# Mutating a minibinder against a DUF4304 domain-containing protein

The target is a DUF4304 domain-containing protein from Pelagerythrobacter rhizovicinus.

Target sequence: MMEKTELISKIDDVLEKHQFYRNKSLWNREYPGFVDVIDLQISKSKDMFTINIGVSDEFVTRACWGISGADMVEESLCTVRVRLGKLLYGRDVWWNLAGSTGIEEVLSAIQDVAIPFLQLNHSIDHMIETL

Starting binder: LKEIEKELESAREELKKRMRLFFKKKKQVQKAVKKKDGKDDGFEDGDVSDEDLEELLEEFSEVASELVDAYFKFNKVQKEYQKLLDEEEEKKKQ

Predicted starting complex, target first:
């Protein structure tokens, strides 16, 4: 079974190549007018995990939450929010921390599915369509 | 779960509507400010009166307030929905 800190490190290896910065299990990346968010969530039973993905629009976020651009954006504050499993399979999916094949699937999907999804939502019109 | 899904969809559609109105008005404000500062090189040298800009800013404030309400409503309902989904997933493990 993989430890949470090891999983965070593996996700960080993928995300830092895409200009994300991390605090604990939360990653942000700034794009003009938007903040991209990825968040690792561990189940209460501590044996499963999922990946939360979000995009925050600078104006909506500041109008609603009063957050400065320097603060990390939590996934719960994003206008567009989706789990990785929904992008992959159309349903909520949790992966087992003991499943190395599942963990590799998640790392690949972050790169190949989550990153393009975030890029697509760097416009207000696309963000509204994604909602 | 189906009841909260309907509430979520209603809140989602309202948020979409209010986002569209907010950004449309924001563009109008930006254009008006640009003309007043003399930075707009458009064909019309139309002046933006102080009264016109004030009215536009009041409208923007109203649209922003309505967006805030829709956003918090959607966020609240979405949070409840996700919580119920998470609880169901935990039950399936046992």
């Amino acid at each position: 079974m993989m430890e949470k800190t090891e999983l965070i490190s593996k996700i960080d290896d993928v995300l830092e190549k895409h200009q994300f910065y991390r605090n604990k299990s939360l990653w942000n990346r700034e794009y003009p007018g938007f903040v991209d968010v990825i968040d690792l969530q561990i189940s209460k039973s501590k044996d499963m995990f999922t990946i939360n993905i979000g995009v925050s629009d600078e104006f909506v976020t500041r109008a609603c939450w009063g957050i400065s651009g320097a603060d990390m954006v939590e996934e719960s504050l994003c206008t567009v929010r989706v789990r990785l499993g929904k992008l992959l399979y159309g349903r909520d999916v949790w992966w087992n921390l003991a499943g190395s094949t599942g963990i590799e699937e998640v790392l690949s999907a972050i790169q190949d599915v989550a990153i393009p999804f975030l890029q697509l939502n760097h416009s207000i019109d696309h963000m509204i369509e994604t909602l | 779960l189906k009841e909260i899904e309907k509430e979520l969809e209603s809140a989602r559609e309202e948020l979409k509507k209010r986002m569209r109105l907010f950004f449309k008005k924001k563009k109008q404000v930006q254009k008006a400010v640009k003309k007043k500062d003399g930075k707009d090189d458009g064909f019309e040298d139309g002046d933006v009166s102080d009264e016109d800009l004030e009215e536009l800013l009041e409208e923007f404030s109203e649209v922003a307030s309505e967006l805030v309400d829709a956003y918090f409503k959607f966020n609240k309902v979405q949070k409840e929905y996700q919580k119920l989904l998470d609880e169901e997933e935990e039950k399936k493990k046992q």

All structures and binding outcomes here are computer predictions, not laboratory measurements.

## 1. F74A, L85I and E90D

With F74A, L85I and E90D in the binder's second helix, the modelled interface deteriorates. Originally, Phe74 rests on target Leu131, Leu85 grazes target Asp92, and Glu90 hydrogen-bonds to the backbone of target Lys44. The variant cannot be placed reliably, so its contacts are unknown and no single mutation can be blamed.

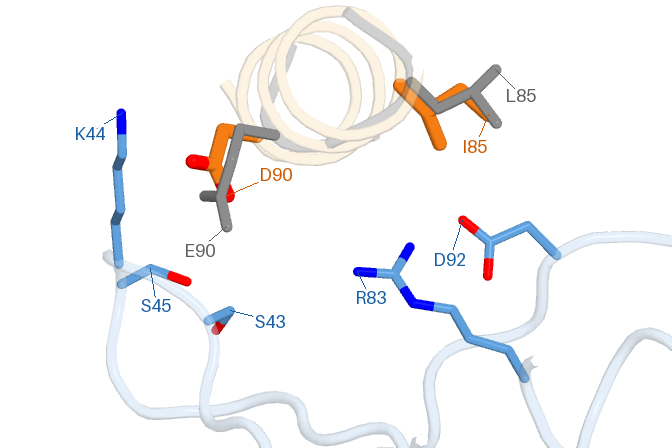
E90D and L85I near target Lys44, Arg83 and Asp92, with old side chains in gray, new ones in orange and target residues in blue. Here and below, any dashes link polar atoms that lie close in one sampled model; the text counts only contacts that most of the models share.

## 2. F74I

F74I alone also makes the modelled interface deteriorate, leaving the binder's position uncertain. Isoleucine is still hydrophobic, but shorter and branched near the backbone. It may be a poor substitute for the ring that lies against target Leu131, at least with the neighbouring binder residues unchanged.

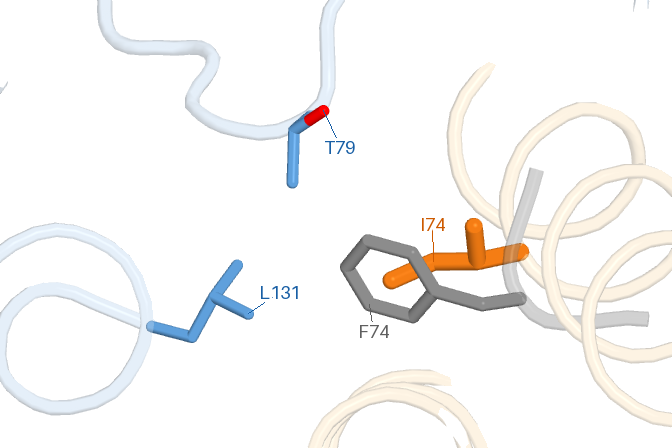
F74I beside target Thr79 and Leu131.

## 3. R12I, R20W and F22L

The modelled interface deteriorates sharply when R12I, R20W and F22L enter the first helix. The original side chains lean on target Leu131, Ile128 and Phe59, respectively. Hydrophobic replacements might seem suited to such partners, but they alter shape and remove positive charge, and no dependable arrangement emerges. The starting binder remains the working design.

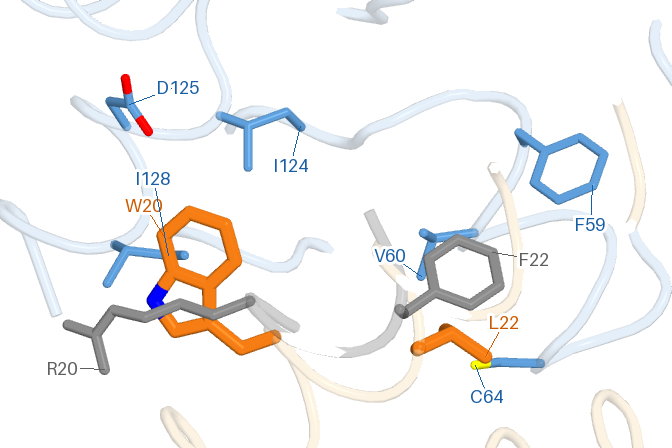
R20W and F22L with target Phe59, Val60, Ile124 and Ile128.

## 4. Q82Y

Q82Y, in the second helix, improves the modelled interface. Gln82 lies against target Arg83, whereas Tyr82 reaches Arg81 as well. An aromatic ring offers arginine a broad, electron-rich face, which plausibly explains the gain. Elsewhere, binder Lys79 meets target Ser76, while binder Lys26 leaves target Phe59. This variant becomes the working design.

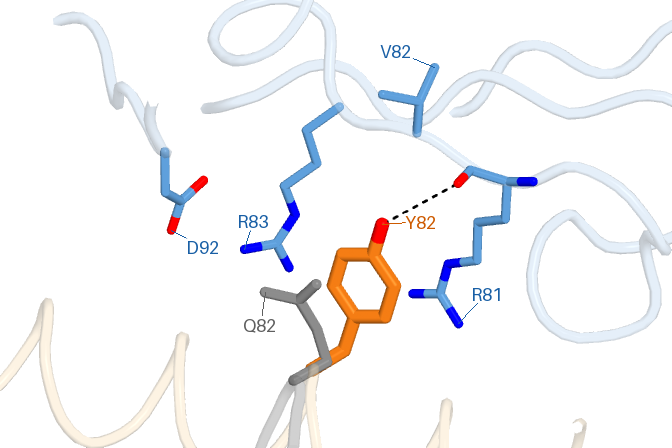
Q82Y next to target Arg81 and Arg83.

## 5. F23W, F72L and D86S

Combining F23W, F72L and D86S causes a large deterioration in the modelled interface. In the working design, Phe23 touches target Ile124, Phe72 covers target Cys64 and Trp65, and Asp86 forms a hydrogen bond with target Gln41 and a salt bridge with Arg83. The variant has no trustworthy placement. Added bulk, a lost ring or a lost charge could each be responsible.

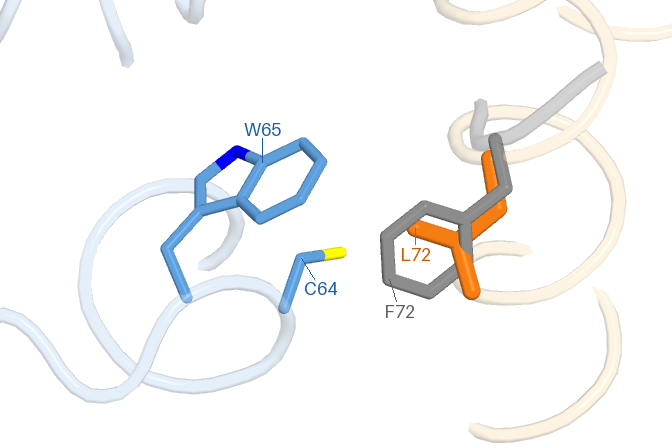
F72L beside target Cys64 and Trp65.

## 6. L85K

With L85K, the modelled interface deteriorates severely. Binder Leu85 only brushes target Arg83 and Asp92. Lysine could in principle pair with the aspartate, but it makes no lasting contact, and binder Lys79 loses target Ser76. Repulsion from Arg83 is conceivable, though the contacts do not account for so large a decline.

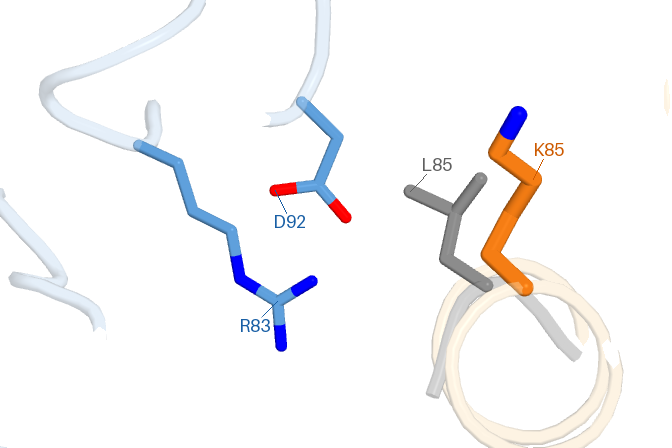
L85K near target Arg83 and Asp92.

## 7. Y71F, F72L and D86I

Y71F, F72L and D86I together make the modelled interface deteriorate steeply, with no reliable binding position. Binder Tyr71 nestles among target Val60, Cys64, Trp65 and Thr79, hydrogen-bonding to Trp65 and the Leu77 backbone. Phenylalanine lacks its hydroxyl. As in variant 5, however, the binder also loses the Phe72 ring and the Asp86 charge, making these shared suspects.

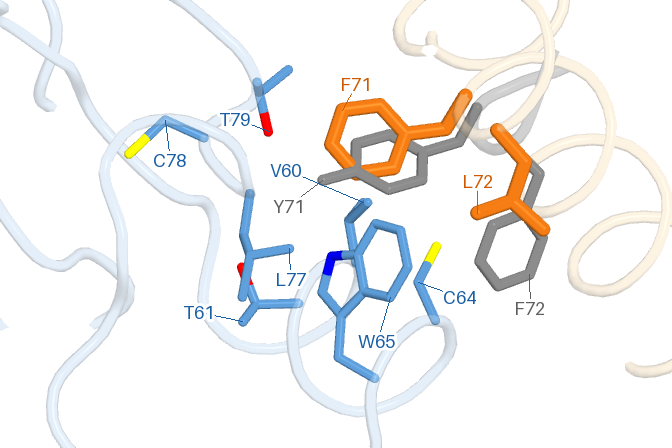
Y71F and F72L with target Val60, Cys64, Trp65 and Leu77.

## 8. L15V, K16A and Y71N

L15V, K16A and Y71N leave the modelled interface essentially unchanged in quality. Val15 only skims target Thr79 and Leu131, where leucine sat against Leu131. Ala16 still touches Leu131 but gives up lysine's backbone hydrogen bond there and its contact with Ile128. Asn71 retains only target Val60. These contacts appear dispensable, but nothing is gained and the working design stays.

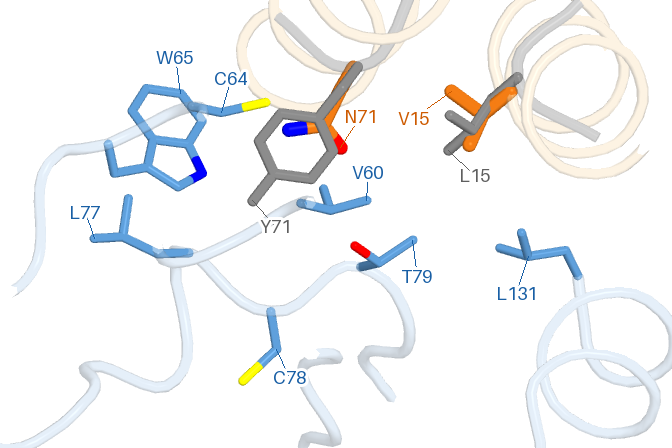
Y71N and L15V with target Val60, Trp65, Thr79 and Leu131.

## 9. Y71N

On its own, Y71N yields a modelled interface about as good as before, and is not kept. Asparagine touches target Val60 and Cys64 but loses tyrosine's hydrogen bonds. Binder Phe23 and Lys26 now meet target Phe59, and binder Val68 meets target Ala63, perhaps compensating. A richly connected residue need not be essential, which makes the lost hydroxyl a less likely explanation for variant 7.

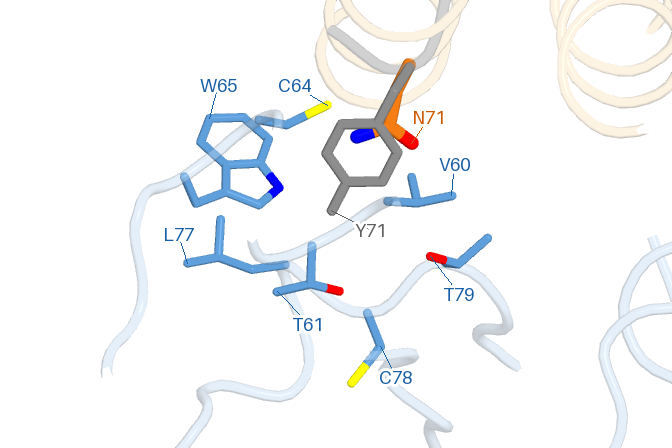
Y71N beside target Val60, Cys64, Trp65 and Leu77.

## 10. A64I, Y82Q and E89D

A marked deterioration of the modelled interface follows A64I, Y82Q and E89D. Binder Ile64 gains only a glancing contact with target Ala63, and Gln82 keeps Arg83 but loses Arg81. Glu89 lay on target Trp94, whereas the shorter Asp89 sits near the like-charged Asp92. Binder Asp86 also nears that charge and loses its bond to target Gln41. Undoing Q82Y probably contributes, and repulsion may add to the cost.

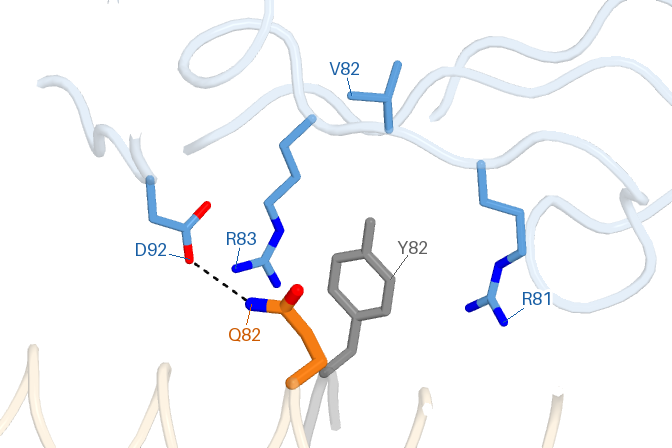
Y82Q next to target Arg81 and Arg83.

## 11. R12Y, K16I and R20N

The modelled interface deteriorates under R12Y, K16I and R20N. Tyr12 keeps target Leu131 and adds a hydrogen bond to the Met127 backbone. Ile16 exchanges Leu131 for Met127 while keeping Ile128, and Asn20 only grazes Ile128, on which arginine rested. Binder Leu15 and Phe74 lose Leu131 too, suggesting that the first helix settles less favorably despite its new contacts.

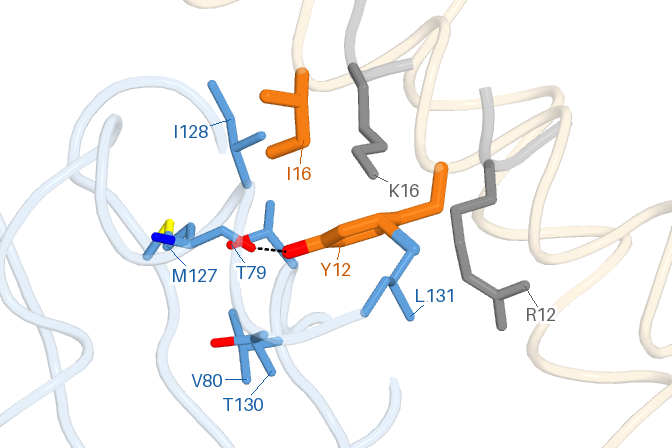
R12Y and K16I with target Met127, Ile128 and Leu131.

## 12. L85D

L85D makes the modelled interface deteriorate greatly. Unlike the lightly touching leucine, Asp85 forms a salt bridge with target Arg83, but it also presses against target Asp92, as binder Asp86 draws near the same residue. The clustered negative charges may outweigh the new pairing. Since lysine also fares badly, this mixed-charge patch seems to suit neither sign at position 85.

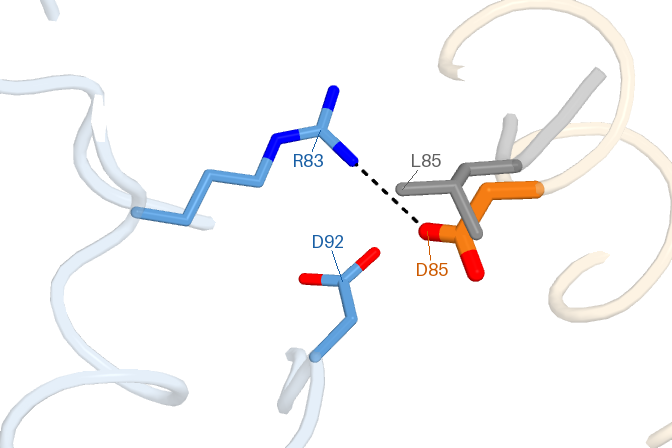
L85D near target Arg83 and Asp92.

## 13. L85Q

With L85Q the modelled interface deteriorates, though less than with either charged residue. Gln85 holds no stable contact with target Arg83 or Asp92, and binder Tyr71 and Lys79 lose target Thr79 and Ser76, respectively. Charge therefore cannot be the whole story. Leucine's nonpolar shape or its preference for helices may matter more than its faint contacts suggest.

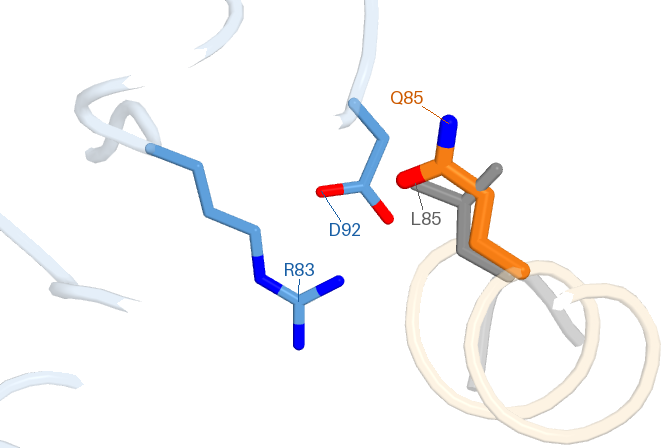
L85Q near target Arg83 and Asp92.

## 14. K93H

K93H, near the end of the second helix, improves the modelled interface. In the working design, Lys93 hydrogen-bonds to target Ser43 and Ser45, forms a salt bridge with Asp47 and touches Met48. His93 keeps only Met48, while binder Glu90 gains target Ser43 and binder Val68 gains target Phe59. A compact ring may fit this loop better, but the contacts do not clearly explain the gain. K93H joins Q82Y in the working design.

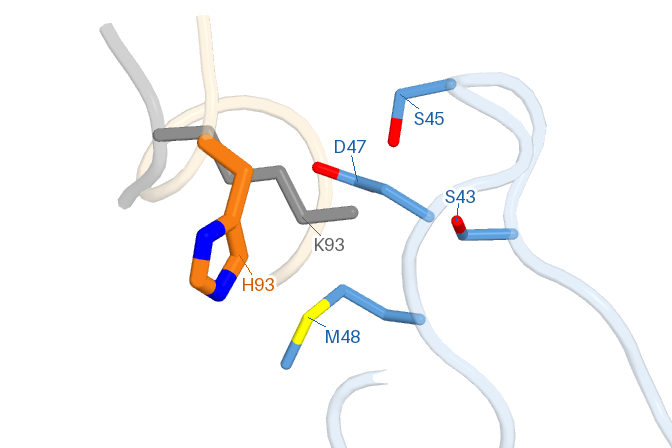
K93H with target Ser43, Ser45, Asp47 and Met48.

## 15. F74N, N75Q and K79N

The modelled interface improves with F74N, N75Q and K79N, and all three are carried forward. Asn74 gives up target Leu131 and just brushes Thr79. The longer Gln75 leaves target Trp65 but hydrogen-bonds to the backbone of Cys78 as well as Ser76. Asn79 trades contact with target Ser76 for a hydrogen bond to Arg81. Binder Met19 and Phe23 also gain target Val60.

The new hydrogen bonds are a plausible source of the gain, although no mutation is isolated. Despite variant 2, Phe74 is replaceable in this company.

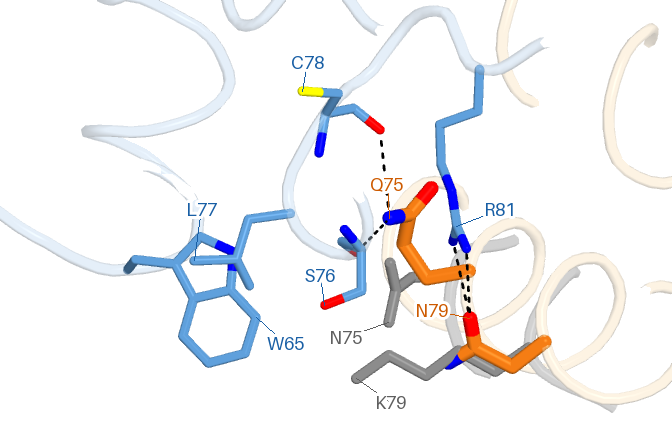
N75Q and K79N with target Trp65, Ser76, Cys78 and Arg81.

## 16. K27R

K27R leaves the modelled interface much as it was and is not adopted. Neither lysine nor arginine at this first-helix position makes a persistent target contact, and the charge is conserved, so little change is expected.

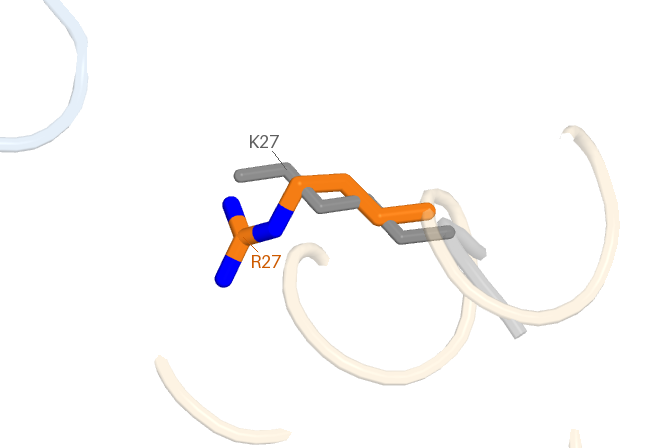
K27R, with no target residue close enough to be drawn.

## What the target wants from a binder

The best design is variant 15, carrying F74N, N75Q, K79N, Q82Y and K93H. Its modelled interface is confidently predicted and greatly improved over the start.

Final binder: LKEIEKELESAREELKKRMRLFFKKKKQVQKAVKKKDGKDDGFEDGDVSDEDLEELLEEFSEVASELVDAYFKNQKVQNEYYKLLDEEEEKKHQ

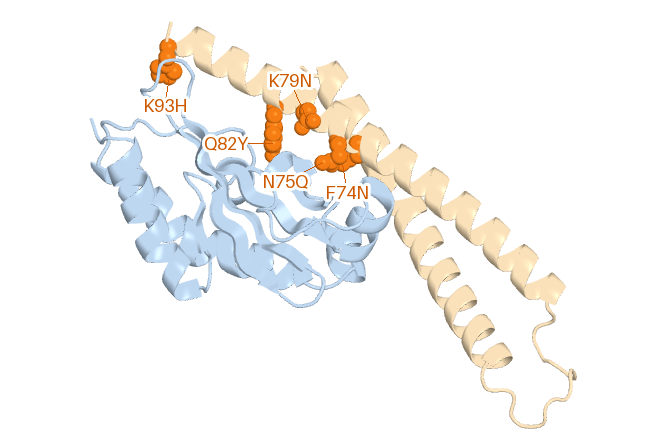
The whole final complex, with the target pale blue, the binder pale orange and side chains that differ from the start as orange spheres.

The predictions favor hydrophobic cover for the target's helices: binder Met19 and Phe23 around target Val60, Ile124 and Ile128, and binder Phe72 on target Cys64 and Trp65. Binder Tyr71 shares that surface, though asparagine is tolerated. Binder Arg12 bonds to the target's Arg81 backbone and Arg20 pairs with its Glu129. Variants replacing both arginines, or both Phe72 and Asp86, fare worse, though none of these is tested singly.

Further along the second helix, the predictions favor amides at binder positions 74, 75 and 79 as a set, with the latter two bonding to the target's backbone and Arg81. They also favor tyrosine at 82 against target Arg83 and histidine at 93 against target Met48, the gains traced to single mutations. Binder Asp86 pairs with target Arg83, while the long Glu89 and Glu90 reach target Trp94 and the loop around Lys44.

The models disfavor isoleucine alone at binder position 74, charged or polar replacements for Leu85 and, by inference, extra negative charge beside target Asp92.